User: The target is a DUF3019 domain-containing protein from Pseudoalteromonas: MTMIKNIGLTLLAATTGLGCQLVTPVKLQVNGLEFENVGTSAMTNVQLKVGPAGNQVSCSLIEPQNSCGTGFPSKWYSGEDLTVNWQQDGRNYTQQLVLEYAQFDDSTKHYRVIVKLSSVGKINAEILPFTL

The starting minibinder is: MENFYLYPYEDIKILYEKEIKLSENIKLYIFVYTFRKKVGGESFWELQFIDVLYDKKTDTFTIHNTQERLPQ

Here is the predicted structure of the unmutated complex.
Amino acid sequence: MTMIKNIGLTLLAATTGLGCQLVTPVKLQVNGLEFENVGTSAMTNVQLKVGPAGNQVSCSLIEPQNSCGTGFPSKWYSGEDLTVNWQQDGRNYTQQLVLEYAQFDDSTKHYRVIVKLSSVGKINAEILPFTL
Amino acid sequence: MENFYLYPYEDIKILYEKEIKLSENIKLYIFVYTFRKKVGGESFWELQFIDVLYDKKTDTFTIHNTQERLPQ
């Protein structure tokens, strides 16, 4: 009978329970992306690249205290590297964006991402509900 | 607009909207619209002229925009 093997799996489950929900990859349903220029000077050629596949969204110009964004049919984010490039005050910036999305793993909900860019070359992101 | 939505800004009013198929894989979307925008806790009305080039092969949106903050 297989019941004795279930006891052994229970010990492994305790081990897996610590690391393993693991982080099975969650995925975020994204229907919109916006860049916000929270700095004091214009930003040009603002681009988000998702993984090695290349650009997903770019905006040619974002004035200070303004934004640029787009909506789209669902795209699913699963933890690919995110790179944001832009130009400001005659300099080129490249930053890696960390998107903390694990709590948003509900495939019935739609989200939008706001990438905030500052004059000191710092970026962060927010995840908000997307209403269709 | 099968591949593109306007960003869900508050109180959007579309003044002009056009979709142009440039090739099998490339579409151009043109909009003129007004909306309520909030940046850094400040809210204002904006008029935006925008074209969006969508490349289906790379799934890439390229936005060229001109913005005008409206009085009050």

How does it sit?

Advisor: Its fourth strand pairs with the target's backbone at Gln56, Ser58 and Ser60, laying binder Phe61 and Ile63 against a largely nonpolar patch. A binder loop carrying Tyr7 reaches target Glu34 and Arg112. The structures and binding effects here, however plausible, are computed rather than measured.

User: Do the binder mutations D59Q and T62Y bring about stronger binding than the start?

Advisor: No, predicted binding weakens. Binder Asp59 forms a salt bridge with target Lys75, which neutral glutamine cannot, while Thr62 only grazes the target. The variant has no reliable pose, so the cause is uncertain.

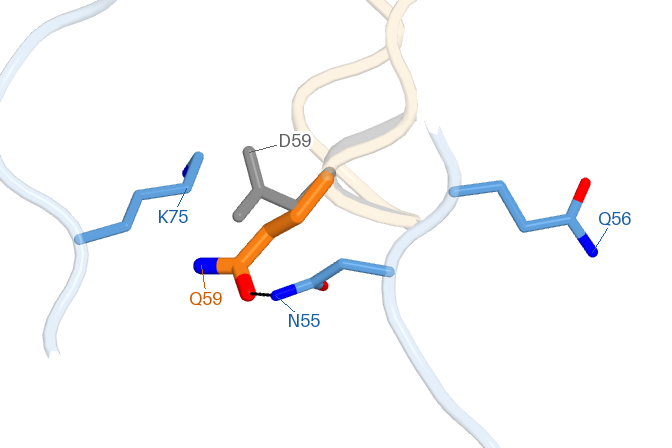
D59Q, with the old side chain gray, the new one orange, and target Asn55, Gln56 and Lys75 blue. In every panel, a dashed line is a polar contact in that particular model; a bond that most other predictions lack is treated as absent in the text.

User: Is it correct that Y7R, G40Q and F61R together outperform the start?

Advisor: Correct, by a large predicted margin, and this becomes the working design. Arg7 trades tyrosine's broad packing for a salt bridge with target Glu34, and Gln40 gains contact with target Gln65. Arg61 leaves phenylalanine's place against target Val57 and Phe72 to meet target Asn55 and Pro73. The whole pose shifts, and no single mutation can take the credit.

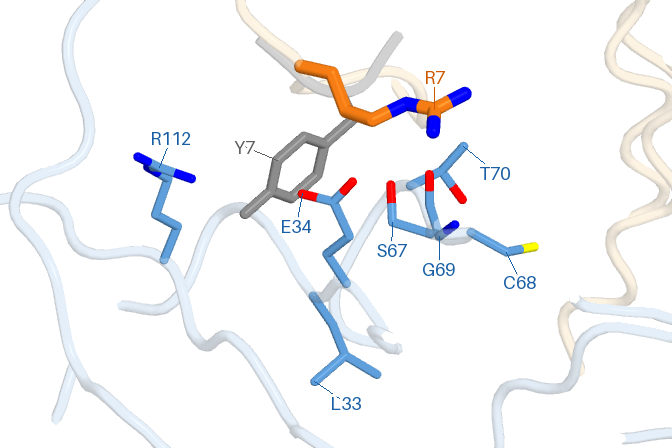
Y7R near target Glu34, Thr70 and Arg112.

User: Is it a worse binder after R7V and N65I?

Advisor: No, it is predicted to bind better, and both mutations carry forward. Val7 gives up the salt bridge but rests against target Glu34 and Thr70. Ile65 keeps asparagine's strand pairing and covers target Cys59, Cys68, Thr70 and now Gly69. That patch plausibly prefers a nonpolar side chain, though the two effects are not separated.

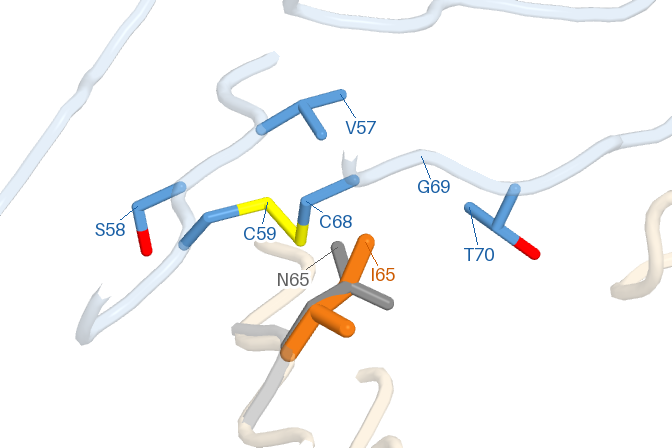
N65I near target Cys59, Cys68, Gly69 and Thr70.

User: Verdict on D59Q, R61G and I65T?

Advisor: Strongly detrimental in the prediction. Gln59 loses the salt bridge to target Lys75, Gly61 has no side chain to lay on target Pro73, and the smaller Thr65 no longer covers target Gly69 and Thr70. Strand pairing survives, which suggests that backbone bonds need support from side chains.

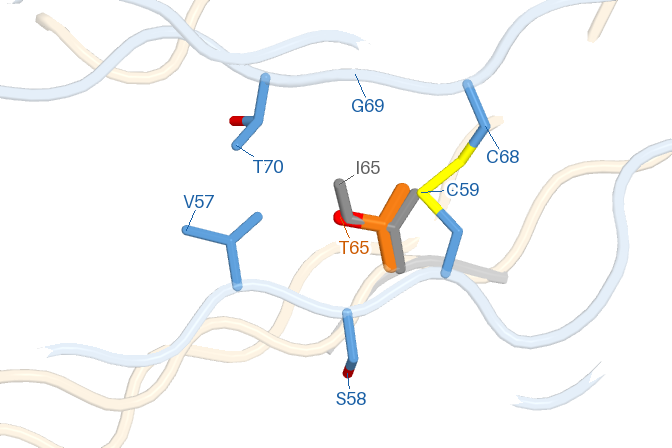
I65T beside target Cys59, Cys68 and Thr70.

User: With I50T, would you call it a stronger or weaker binder?

Advisor: Neither; predicted binding is comparable. Ile50, on the binder's third strand, only brushes target Thr70, so there is probably little to lose when threonine drops that contact.

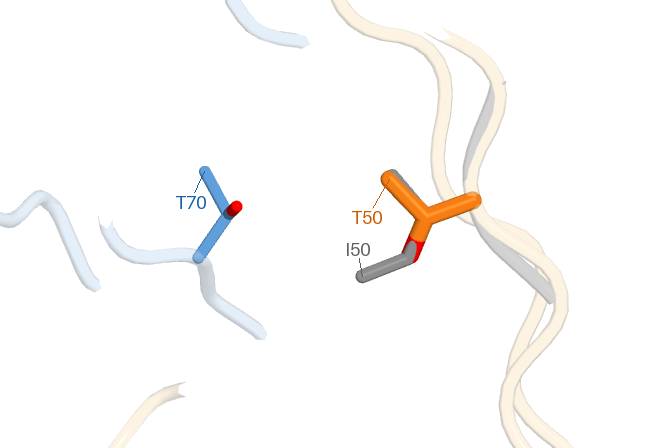
I50T near target Thr70.

User: Do F4M and H64T strengthen binding?

Advisor: No, modelled binding matches the working design. Methionine, also nonpolar, preserves Phe4's backbone bond to target Phe72 and its packing against that residue and target Pro73. Either side chain at binder position 64 merely skims target Ser58.

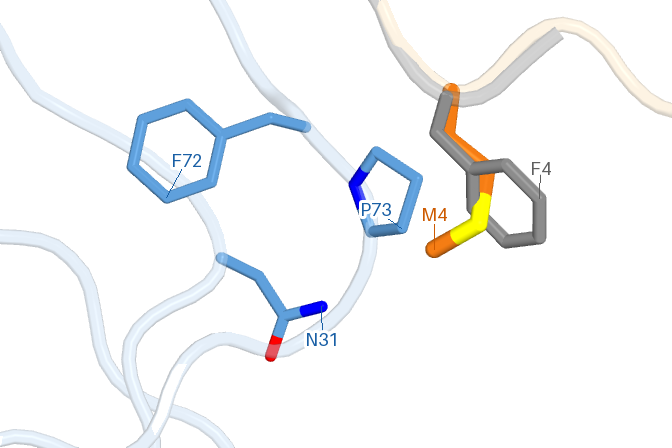
F4M beside target Phe72 and Pro73.

User: Is it correct that the variant with Y9L, R61T and I65Y outperforms the working design?

Advisor: Incorrect; it is predicted to underperform. Leu9 lacks the hydroxyl to hydrogen-bond with target Glu34. Thr61 exchanges target Pro73 for Lys75, while binder Asp59 loses its salt bridge to that lysine. The bulkier Tyr65 keeps isoleucine's contacts, so the visible losses lie elsewhere, although any of the three could contribute.

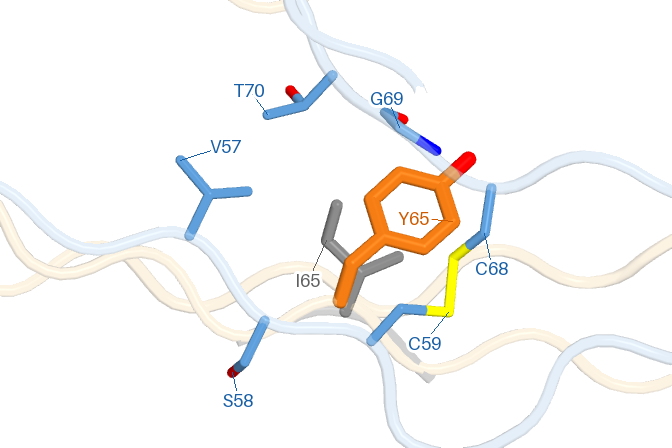
I65Y near target Cys59, Cys68 and Thr70.

User: Is it a worse binder after F44L?

Advisor: No, it is expected to bind about the same. Phe44, on the binder's third strand, hardly reaches target Asn66, and leucine makes no lasting contact, so the ring seems dispensable.

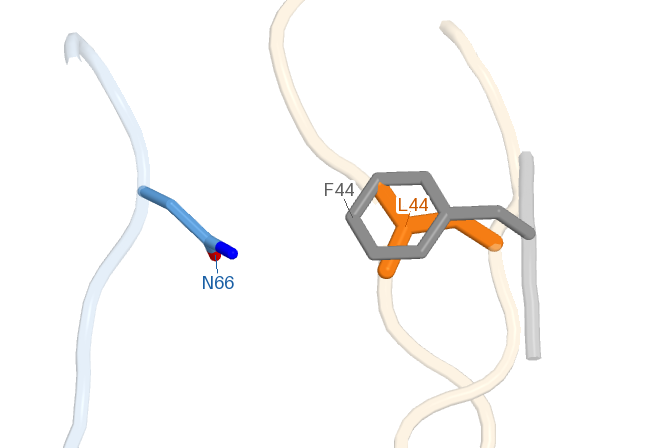
F44L near target Asn66.

User: Verdict on T34R?

Advisor: Neutral, as modelled. Neither threonine nor arginine at this second-strand position holds any contact with the target, so the added charge finds no partner there.

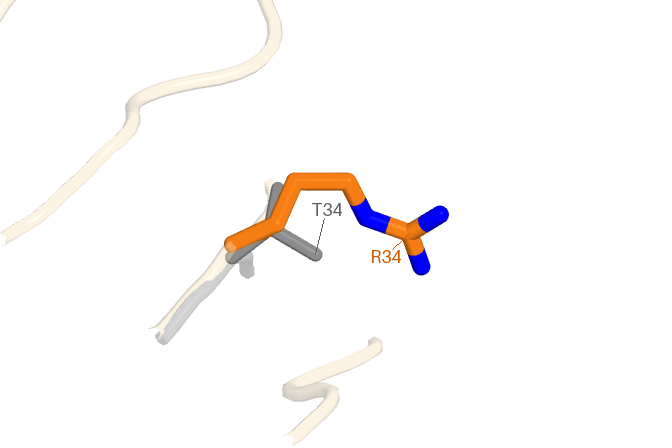
T34R, with no target residue close enough to draw.

User: Would Q48V, R61L and I65N make a stronger or weaker binder?

Advisor: Much weaker, by prediction. Val48 cannot make glutamine's hydrogen bond to the backbone of target Gly69. The pose shifts, with Leu61 settling on target Val57 and Phe72 instead of Pro73. Asn65 loses the strand pairing and retains only target Cys68. A nonpolar residue at 61 may pull the strand out of register, but that is an inference from combined mutations.

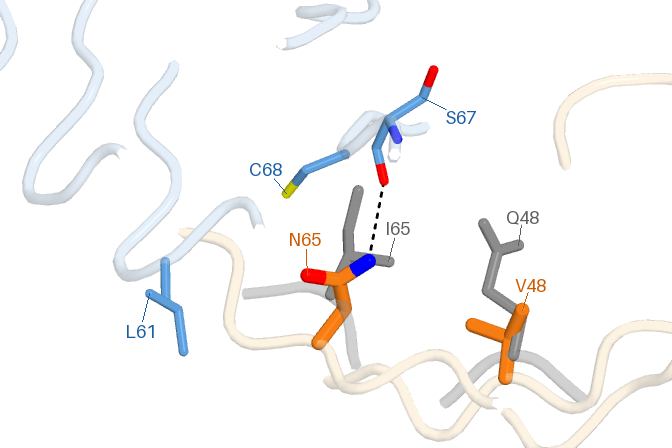
I65N and Q48V near target Leu61, Ser67 and Cys68, with the old binder laid onto the new pose.

User: Do V7T, V39L and H64S bring about stronger binding?

Advisor: No, predicted binding stays level. Thr7 has only glancing contacts where valine lies against target Glu34 and Thr70. Leu39 keeps target Asn66 but loses Gln65, and Ser64, like histidine, scarcely meets target Ser58. The lost contacts appear minor.

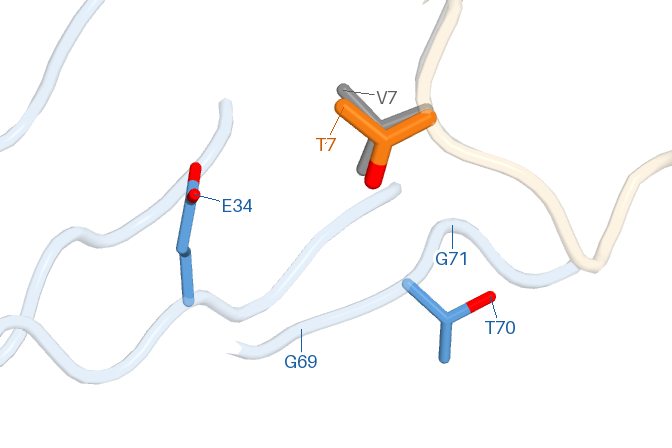
V7T near target Glu34, Gly69, Thr70 and Gly71.

User: Is it correct to say T60S outperforms the working design?

Advisor: Incorrect; computed binding is on par. Binder Thr60 leans on target Gly54, whereas serine just grazes target Asn55. Threonine's extra methyl group apparently adds little.

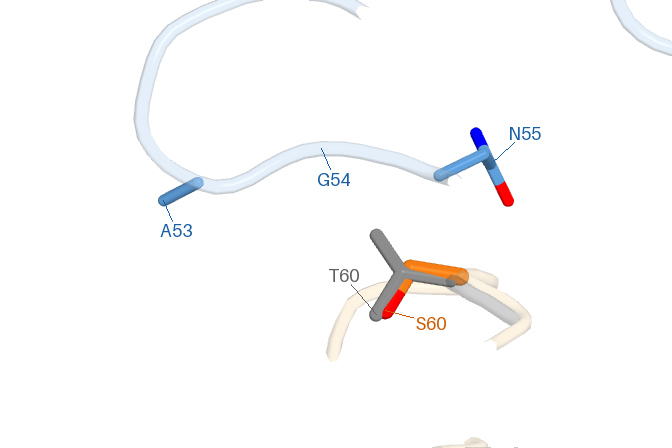
T60S beside target Ala53, Gly54 and Asn55.

User: Is it a worse binder after Q67N?

Advisor: No, the prediction is about the same. The shorter asparagine loses a hydrogen bond to the backbone of target Ser67 and packing against target Cys68. Binder Thr66 gains contact with target Ser60, which may compensate.

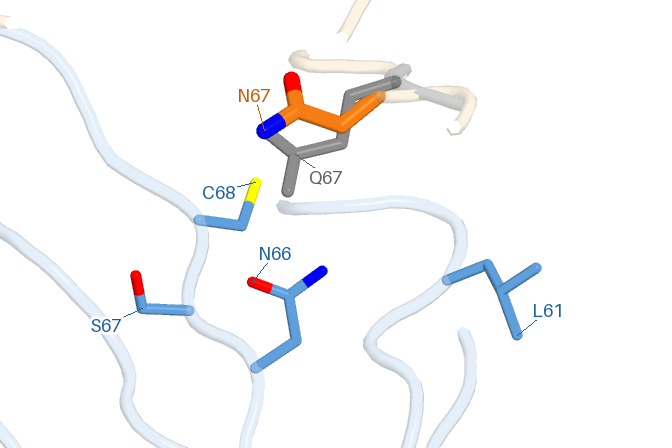
Q67N near target Asn66, Ser67 and Cys68.

User: Verdict on V7Y?

Advisor: Beneficial in the prediction, and it joins the working design. Valine reaches only target Glu34 and Thr70. Tyrosine, the starting residue here, also spreads over target Gly32, Gly69, Arg112 and Phe130, and hydrogen-bonds to Glu34 and Arg112. Neighbouring binder Pro8 gains packing too. A broad ring with a polar tip seems well suited to this partly charged surface.

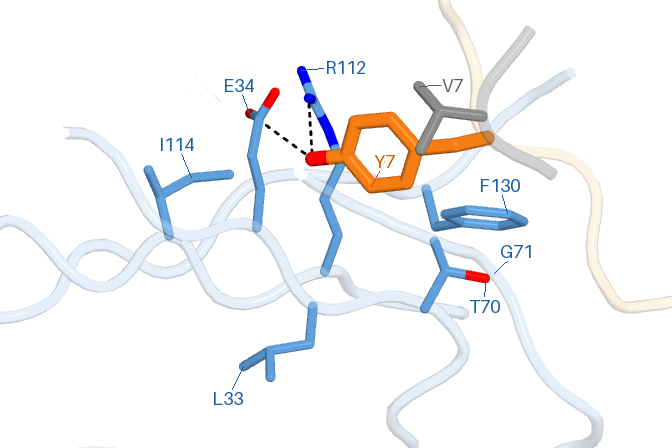
V7Y near target Glu34, Thr70, Arg112 and Phe130.

User: With Q40G, would you call it stronger or weaker?

Advisor: Neither; predicted binding is comparable, so Gln40 stays. Glycine removes this binder loop residue's contact with target Gln65, which suggests that contact matters little.

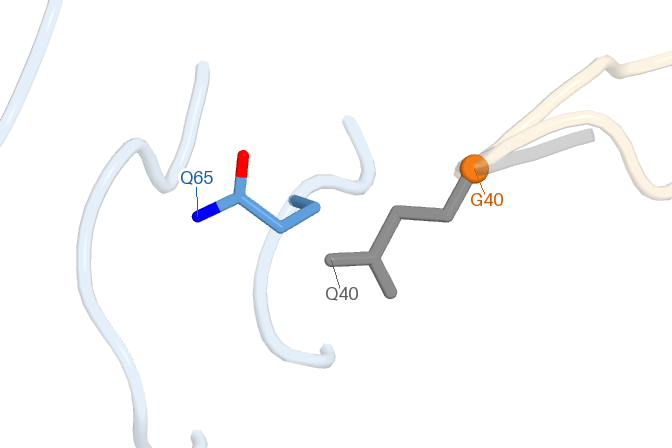
Q40G near target Gln65.

User: Do F4E, D59L and I63M strengthen binding?

Advisor: No, modelled binding weakens. Charged Glu4 leaves target Phe72 and Pro73 for Pro129, and Leu59 cannot form the salt bridge with target Lys75. Met63 keeps the strand pairing and the packing against target Val57 and Thr70, but loses Phe72. Each loss could matter, and their shares are unknown.

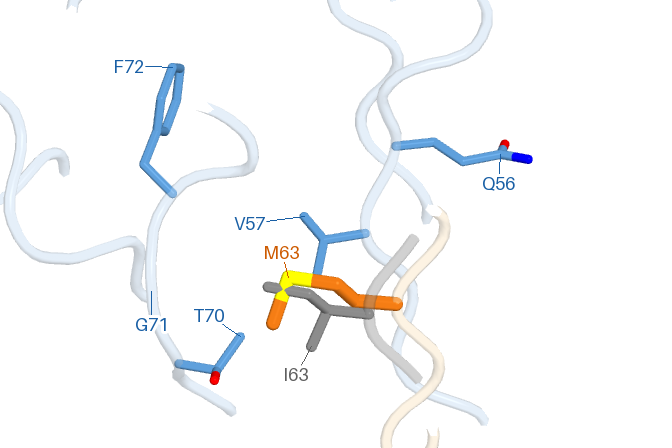
I63M beside target Val57, Thr70 and Phe72.

User: Is it correct that L6F with R61W outperforms the working design?

Advisor: Incorrect; it is expected to underperform. Phe6 loses leucine's contact with target Leu132 and only brushes target Phe130. Trp61 keeps the backbone bonds but lies against target Lys75 instead of Pro73. Binder Tyr5 and Tyr7 also lose some packing, so one or both larger rings may unsettle that loop.

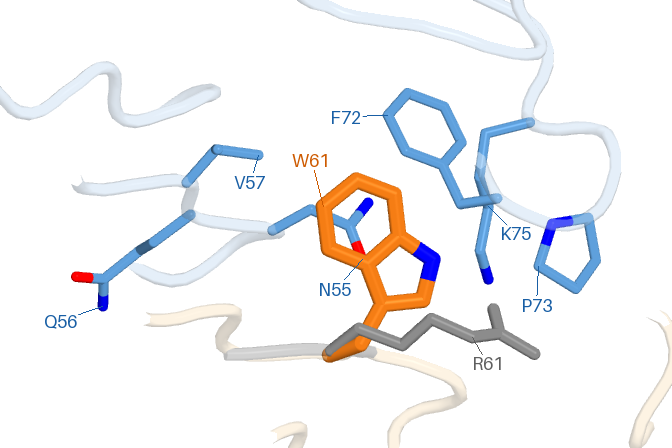
R61W near target Asn55, Pro73 and Lys75.

User: Which design ranks highest overall?

Advisor: The one differing from the start by G40Q, F61R and N65I. Its modelled interface is confident, and its predicted binding is far better than the start's: MENFYLYPYEDIKILYEKEIKLSENIKLYIFVYTFRKKVQGESFWELQFIDVLYDKKTDTRTIHITQERLPQ

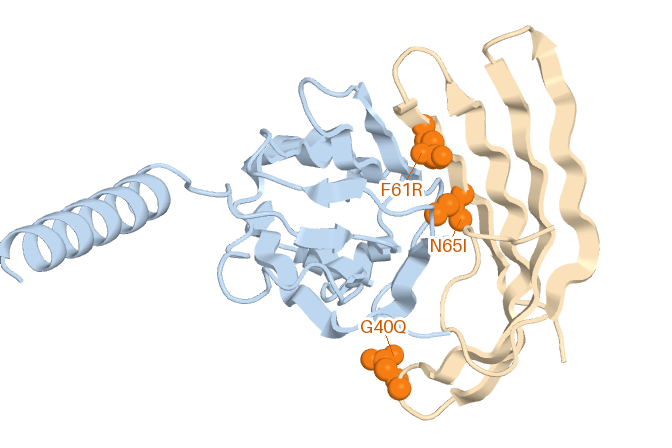
The final complex, with the target pale blue, the binder pale orange, and side chains that differ from the start as orange spheres.

User: What does this target want from a binder?

Advisor: The predictions favor a strand paired along target Gln56 to Ser60, with nonpolar side chains beside it: binder Ile63 on target Val57 and Phe72, and Ile65 on target Cys59 and Cys68. They also favor acidic Asp59 facing target Lys75, and the long Arg61 against target Pro73, despite that lysine's like charge nearby. These preferences all rest on combined mutations. The clearest single result is binder Tyr7, whose ring and hydroxyl engage target Glu34 and Arg112 and outperform valine.

Binder positions 34, 40, 44, 50, 60, 64 and 67 tolerate the substitutions tried. The predictions argue against shrinking Tyr7, and against combinations that remove the charge at 59, replace Arg61 or put a small polar residue at 65.